Edits to a nanobody against a PaaI family thioesterase

The surface covered by this nanobody was a stretch of beta strands and an adjoining loop on a PaaI family thioesterase from Achromobacter insolitus.

Target sequence: MLRSSEIIDRLIERQRGTLPDTFGVRPLSIAEGRMSMEMTVASWMMAPNGYLHAATQVMLADTCAGYATMAHLPDGAKGFTTLELKSNFLGTAKEGVLTVEAVAEHMGRTTQIWSATVMDANGRKLSLFRCSQIILW

Starting nanobody: QVQLVESGGGLVQAGGSLRLSCAASGSTGKPIFGGWYRQAPGKERELVAAIVESSTGTYYADSVKGRFTISRDNAKNTVYLQMNSLKPEDTAVYYCAAEYEYSSDSYWGQGTQVTVSS

Predicted structure:
Amino acid sequence: MLRSSEIIDRLIERQRGTLPDTFGVRPLSIAEGRMSMEMTVASWMMAPNGYLHAATQVMLADTCAGYATMAHLPDGAKGFTTLELKSNFLGTAKEGVLTVEAVAEHMGRTTQIWSATVMDANGRKLSLFRCSQIILW
Amino acid sequence: QVQLVESGGGLVQAGGSLRLSCAASGSTGKPIFGGWYRQAPGKERELVAAIVESSTGTYYADSVKGRFTISRDNAKNTVYLQMNSLKPEDTAVYYCAAEYEYSSDSYWGQGTQVTVSS
Repeated sequence: MLRSSEIIDRLIERQRGTLPDTFGVRPLSIAEGRMSMEMTVASWMMAPNGYLHAATQVMLADTCAGYATMAHLPDGAKGFTTLELKSNFLGTAKEGVLTVEAVAEHMGRTTQIWSATVMDANGRKLSLFRCSQIILW
Repeated sequence: QVQLVESGGGLVQAGGSLRLSCAASGSTGKPIFGGWYRQAPGKERELVAAIVESSTGTYYADSVKGRFTISRDNAKNTVYLQMNSLKPEDTAVYYCAAEYEYSSDSYWGQGTQVTVSS
């Protein structure tokens, strides 16, 4: 595995002009079986009811798991596709920095399973996320 | 160690049906992945169908959607592929693969031939 800083630089460049870039996603670190990122909540991310749109947390967590999968692809793999994901919401935030940490639950040659936790600036859990990735060969 | 044994292949006329079984023997952890791949002569092996953790997490290649159904019987440690409305282009050797909790190893069967005549 390349050094974390090199992988992070590649992810930042790859995300240019994409949805994570538009949301201001900032990859932070990657290590064996782990990935972390952050973003800053902006007013345009609110749902019509005035609270943070739930999909914002899902986007952050799904992006983190996807970047983690890319960095942990087995040699020779062509990529991956997300088969399913689920989030359970525990809280929200109207401002400030959100962080996400993804942890590998299973890393096989055909399947990867990742969990991720989205947190507010005080470290309070806002959602629990899990997804299944099918590795393409 | 885990061994996978496929069964249910054979010769069938176009429009017919077959049900493939993949029985796992040996000491396994909780199943994470069960899948069916196929390889026709001169082609690369392709993923046909997969089931991940839950019976609702399923994947199908576009060429088989609506015709094939994957399922798992955890009590029998067996993954099934129900193949309906078979076409000559479904002719291939079908391989099952599995992955289990707490292991990065993938296990593969020996393959079973499916031949669909026109």

Numbering runs sequentially along each chain, without an antibody scheme. All the structures and binding effects here came from computation, and none was measured.

At the start, the binder's CDR1 rested Ile32 on the target's His106, and Phe33 on Thr110, Thr111 and Ile134. From CDR2, Val52 lay against the target's Leu83, and Glu53 formed a salt bridge with Arg130. From CDR3, Glu99 reached the loop. Each mutant was compared with the parent sequence, the best design up to that point.

The complex with the binder bearing E99D and S103T was likely looser than with the parent sequence. Glu99 had hydrogen-bonded to the target's His106 and Thr110 and to the backbone of Arg109 and Thr110, while Ser103 only grazed His106. The mutant had no reliable pose. Aspartate may have been too short for those bonds, though the edits were not separated.

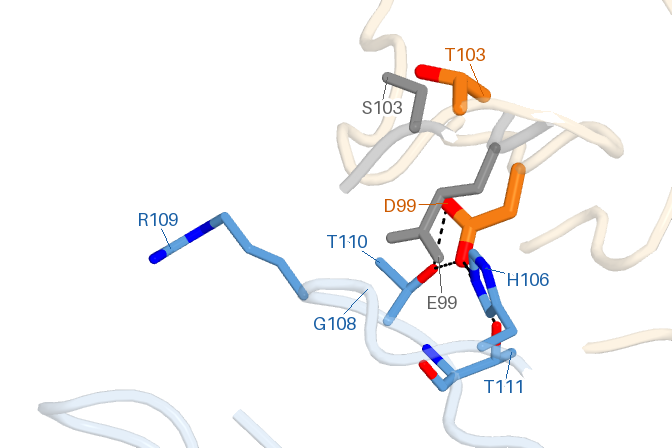
E99D and S103T near the target's His106, Arg109 and Thr110, with old side chains gray, new ones orange and target residues blue. Only one of the repeated predictions is pictured each time, with dashes for its possible hydrogen bonds; some don't hold up in repeat predictions, and the text doesn't count them.

V52L, compared with the parent sequence, produced looser predicted binding. Valine had sat against the target's Leu83, and with leucine no convincing placement emerged. Both are hydrophobic, so the longer side chain may have fitted poorly against the strands.

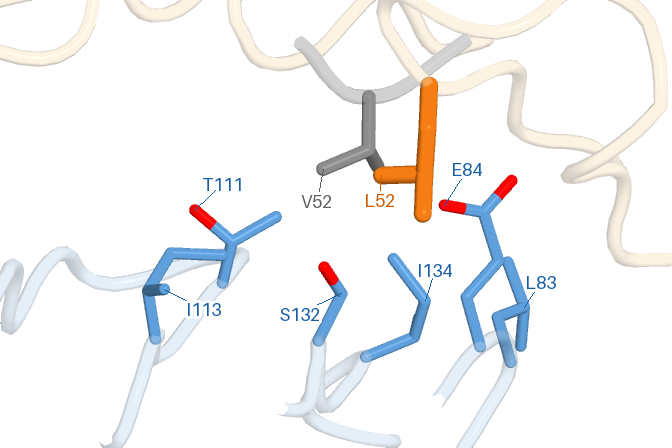
V52L beside the target's Leu83, Ile113 and Ile134.

For the mutant with E99N and S106G, predicted affinity declined, and its pose was uncertain. Asparagine removed both reach and charge from Glu99, and glycine replaced a CDR3 serine that brushed the target's Arg109 and Thr110. Either edit could have been responsible.

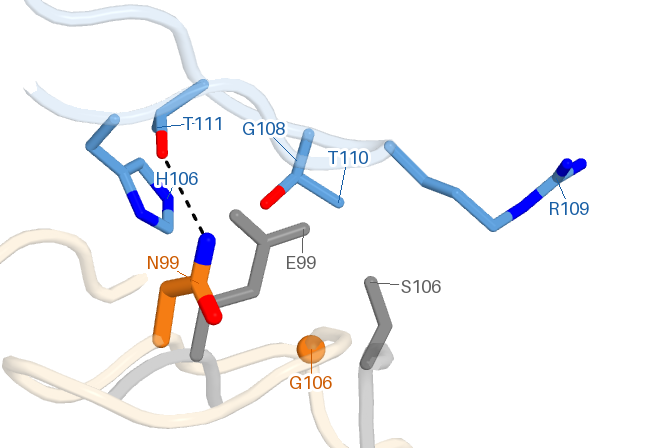
E99N and S106G by the target's His106, Arg109 and Thr110.

With I32V and Y59R, the complex was likely looser, and the binder could not be placed with confidence. Valine shortened the side chain resting on the target's His106, while arginine put a charge where Tyr59 had skimmed hydrophobic Leu83. Both were plausible costs.

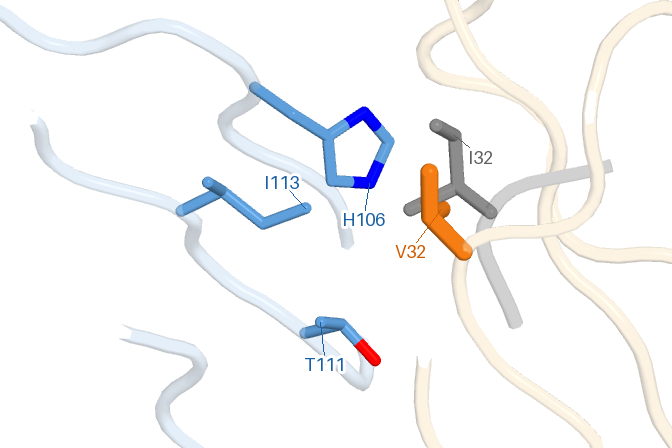
I32V next to the target's His106, Thr111 and Ile113.

K30S in CDR1 produced weaker predicted binding, with no dependable pose. Lys30 had made no lasting contact with the target, so the contacts did not explain this result.

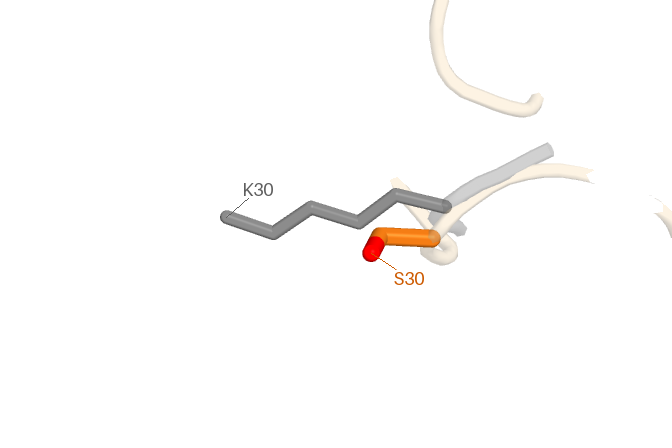
K30S, with no target residue close enough to draw.

For the mutant with T58I and E99F, modelled affinity fell, and no clear pose was found. Thr58 had only brushed the target's Leu83. Phenylalanine could make none of Glu99's side-chain hydrogen bonds, which seemed the likelier cause, although this pair could not establish it.

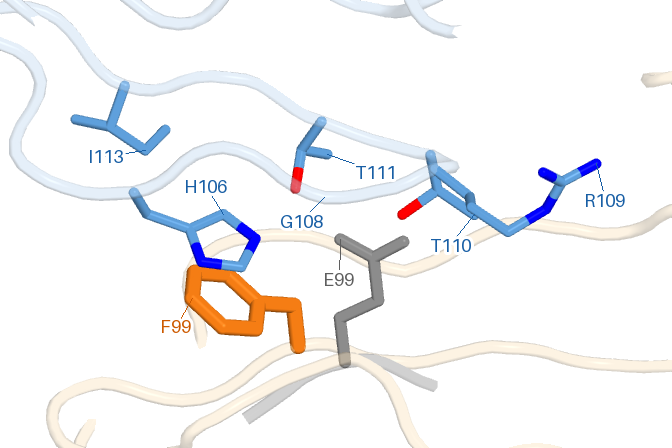
E99F by the target's His106, Gly108, Arg109 and Thr110.

The complex bearing G29L was likely no different in strength from the parent's. Neither glycine nor leucine held a steady contact from this CDR1 position. A hydrogen bond appeared between the binder's Thr56 and the target's Glu84, without evident benefit, and the edit was not kept.

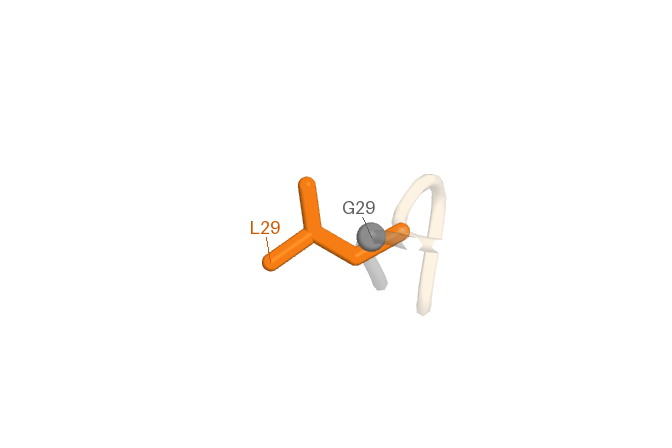
G29L, with no target residue within drawing range.

F33L with E99D produced looser predicted binding and no trustworthy pose. The pair removed the ring lying on the target's Thr110, Thr111 and Ile134 and shortened the acid that bonded to the loop. Both contacts may have suffered.

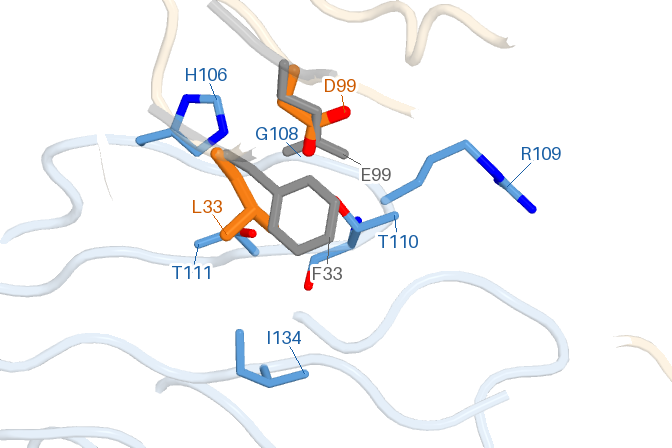
F33L and E99D laid onto the earlier design's pose, near the target's His106, Thr110, Thr111 and Ile134.

For the E99S mutant, predicted affinity declined, and the binder had no settled placement. This edit stood alone, so it showed that position 99 mattered in its own right. Serine can hydrogen-bond, but it probably could not span the distance to the target's His106 and loop backbone.

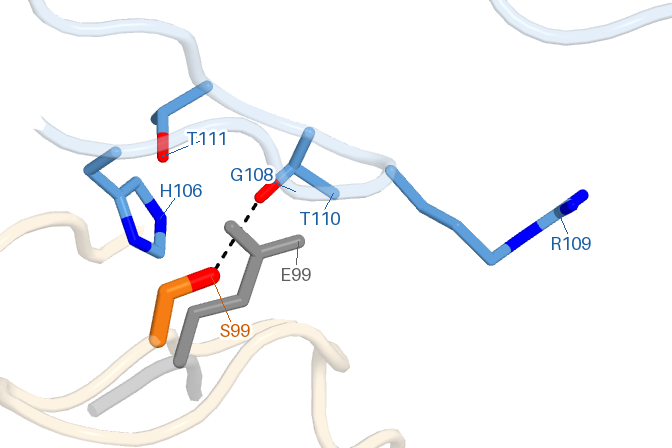
E99S facing the target's His106, Arg109 and Thr110.

The complex bearing G57A was likely tighter than with the parent sequence. Glycine in CDR2 had hardly reached the target's Leu83 and Glu84, whereas alanine packed against both. Its methyl group apparently filled a small gap over the strand. This mutant became the parent sequence.

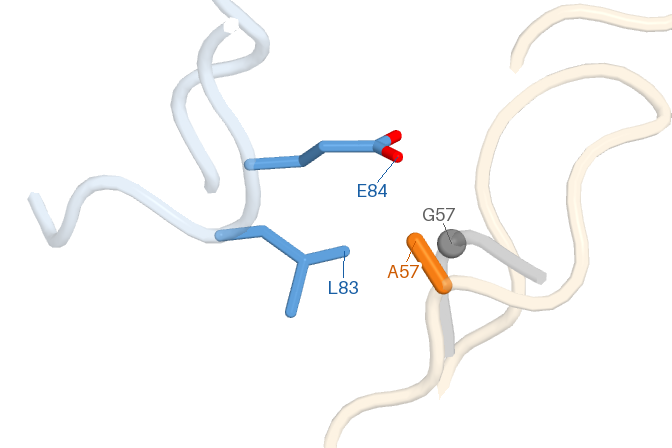
G57A beside the target's Leu83 and Glu84.

E53V produced looser predicted binding. The salt bridge to the target's Arg130 disappeared, and valine found no steady partner. The binder's Ile32 also left Thr111, and Val52 left Leu83. New contacts, from the binder's Tyr37 and Leu47 to Thr110 and from Ser55 to Glu84, did not compensate. The charge pair may have helped hold the binder in register.

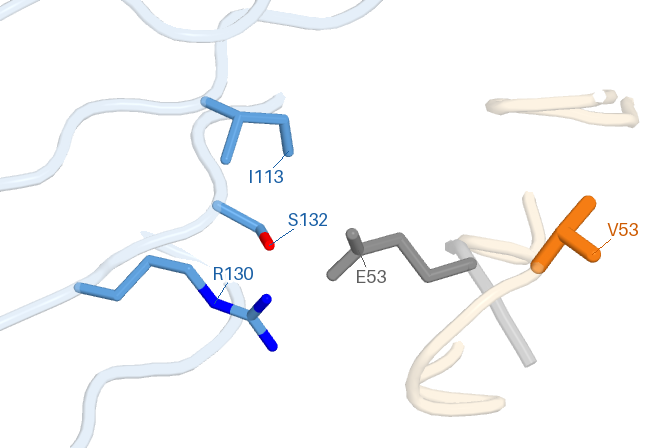
E53V near the target's Ile113, Arg130 and Ser132.

For the mutant with S103D and S106P, predicted affinity improved greatly. Asp103, like serine, only grazed the target's His106, but the binder's Pro106 packed against Arg109 and Thr110, which serine had merely brushed. The binder's Ser104 gained a backbone-to-backbone hydrogen bond with Arg109, and Tyr59 settled on Thr81, while Phe33 lost Thr111. Proline may have stiffened CDR3 in a suitable shape, and aspartate may have suited the nearby arginine's charge, but neither was tested alone. Both joined Ala57 in the parent sequence.

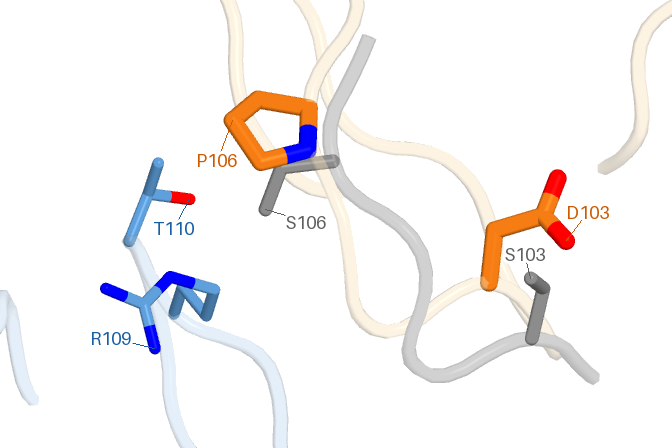
S103D and S106P by the target's Arg109 and Thr110.

With F33L and Y100A, the complex was likely far looser. Phe33 had rested on the target's Thr110 and Tyr100 had skimmed His106, and neither replacement kept a steady contact. The binder's Ile32 lost Thr111, Val52 lost Ile134, and Glu53 lost its salt bridge, while Tyr37 and Leu47 met Thr110 and Tyr37 also reached Trp137. Removing both rings apparently let the binder shift, though their shares were unknown.

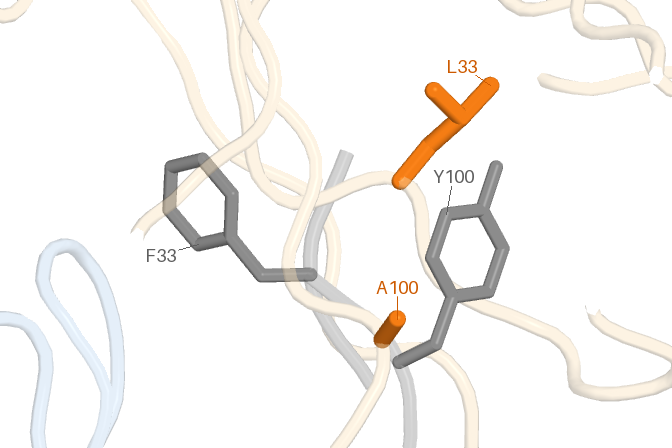
F33L and Y100A, with the old binder laid onto the new pose and no target residue close enough to draw.

D105P with P106R produced much weaker predicted binding, without a credible pose. Asp105 had lightly touched the target's Arg109, and Pro106 had packed on Arg109 and Thr110. Moving the proline may have distorted CDR3, and trading an acid for a base near Arg109 may have added repulsion.

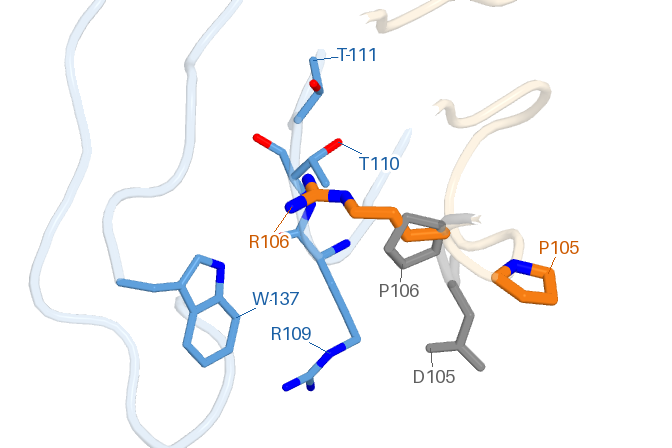
D105P and P106R laid onto the earlier design's pose, near the target's Arg109, Thr110 and Trp137.

For the mutant with D103R and P106S, predicted affinity dropped sharply. Arg103 still only grazed the target's His106, while the restored serine barely reached Arg109 and Thr110. The binder's Ser104 lost its backbone bond, and Tyr59 left Thr81 and Ile134, although Phe33 regained Thr111 and Ile134. This fitted a role for proline, but the reversed charge at position 103 could also have contributed.

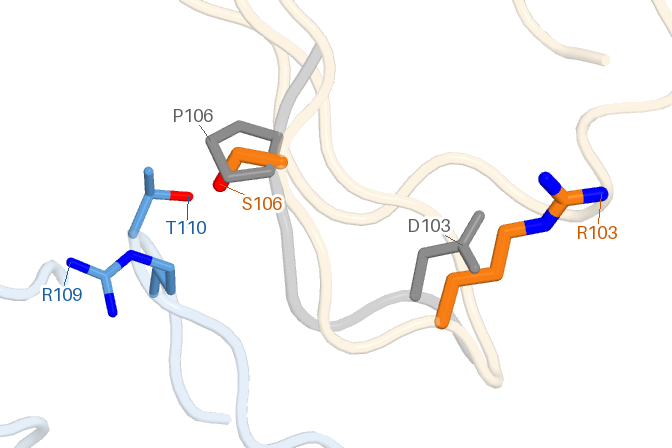
D103R and P106S by the target's Arg109 and Thr110.

The complex bearing E99Y was likely far looser than with the parent sequence. Glutamate's hydrogen bonds and packing around the target's His106, Gly108 and Thr110 gave way to an undetermined pose. Tyrosine had length and a hydroxyl, but a bulky neutral ring was presumably a poor substitute for a flexible carboxylate.

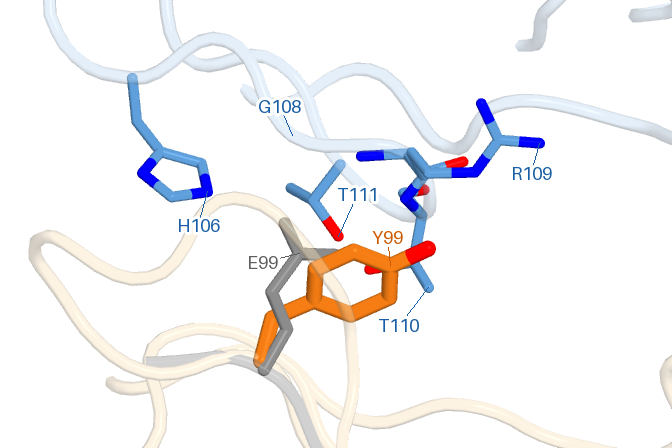
E99Y laid onto the earlier design's pose, near the target's His106, Arg109 and Thr110.

Y59F produced about equivalent predicted binding. Tyrosine had lain against the target's Thr81 and Ile134, and phenylalanine kept only Ile134. The hydroxyl and the Thr81 contact thus seemed to add little, and the parent sequence stayed unchanged.

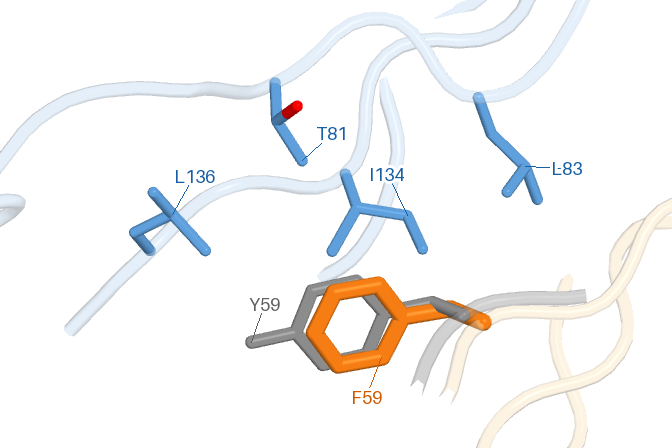
Y59F near the target's Thr81, Leu83 and Ile134.

The best design overall carried G57A, S103D and S106P. It had a confidently modelled interface and was predicted to bind far better than the starting nanobody.

Final sequence: QVQLVESGGGLVQAGGSLRLSCAASGSTGKPIFGGWYRQAPGKERELVAAIVESSTATYYADSVKGRFTISRDNAKNTVYLQMNSLKPEDTAVYYCAAEYEYDSDPYWGQGTQVTVSS

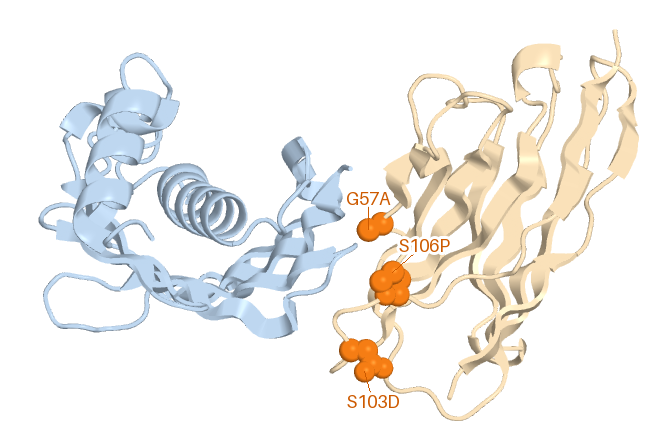
The whole final complex, with the target pale blue, the binder pale orange and the side chains changed by G57A, S103D and S106P as orange spheres.

Taken together, the predictions favored glutamate at binder position 99, bonded to the target's His106 and the Arg109 to Thr110 loop, and another at 53, paired with Arg130. Over the strands they favored compact hydrophobic side chains, valine at 52 and alanine at 57, with either tyrosine or phenylalanine at 59 against Ile134. In CDR3 they favored Asp103 and Pro106 as a pair, with the Ser104 backbone bonded to the target's Arg109. They supported keeping the binder's Lys30, for unclear reasons, and Ile32, Phe33 and Tyr100, though these were only changed in combination. They disfavored shorter or aromatic side chains at 99, leucine at 52, loss of the acid at 53, and CDR3 edits that removed Pro106 while adding positive charge.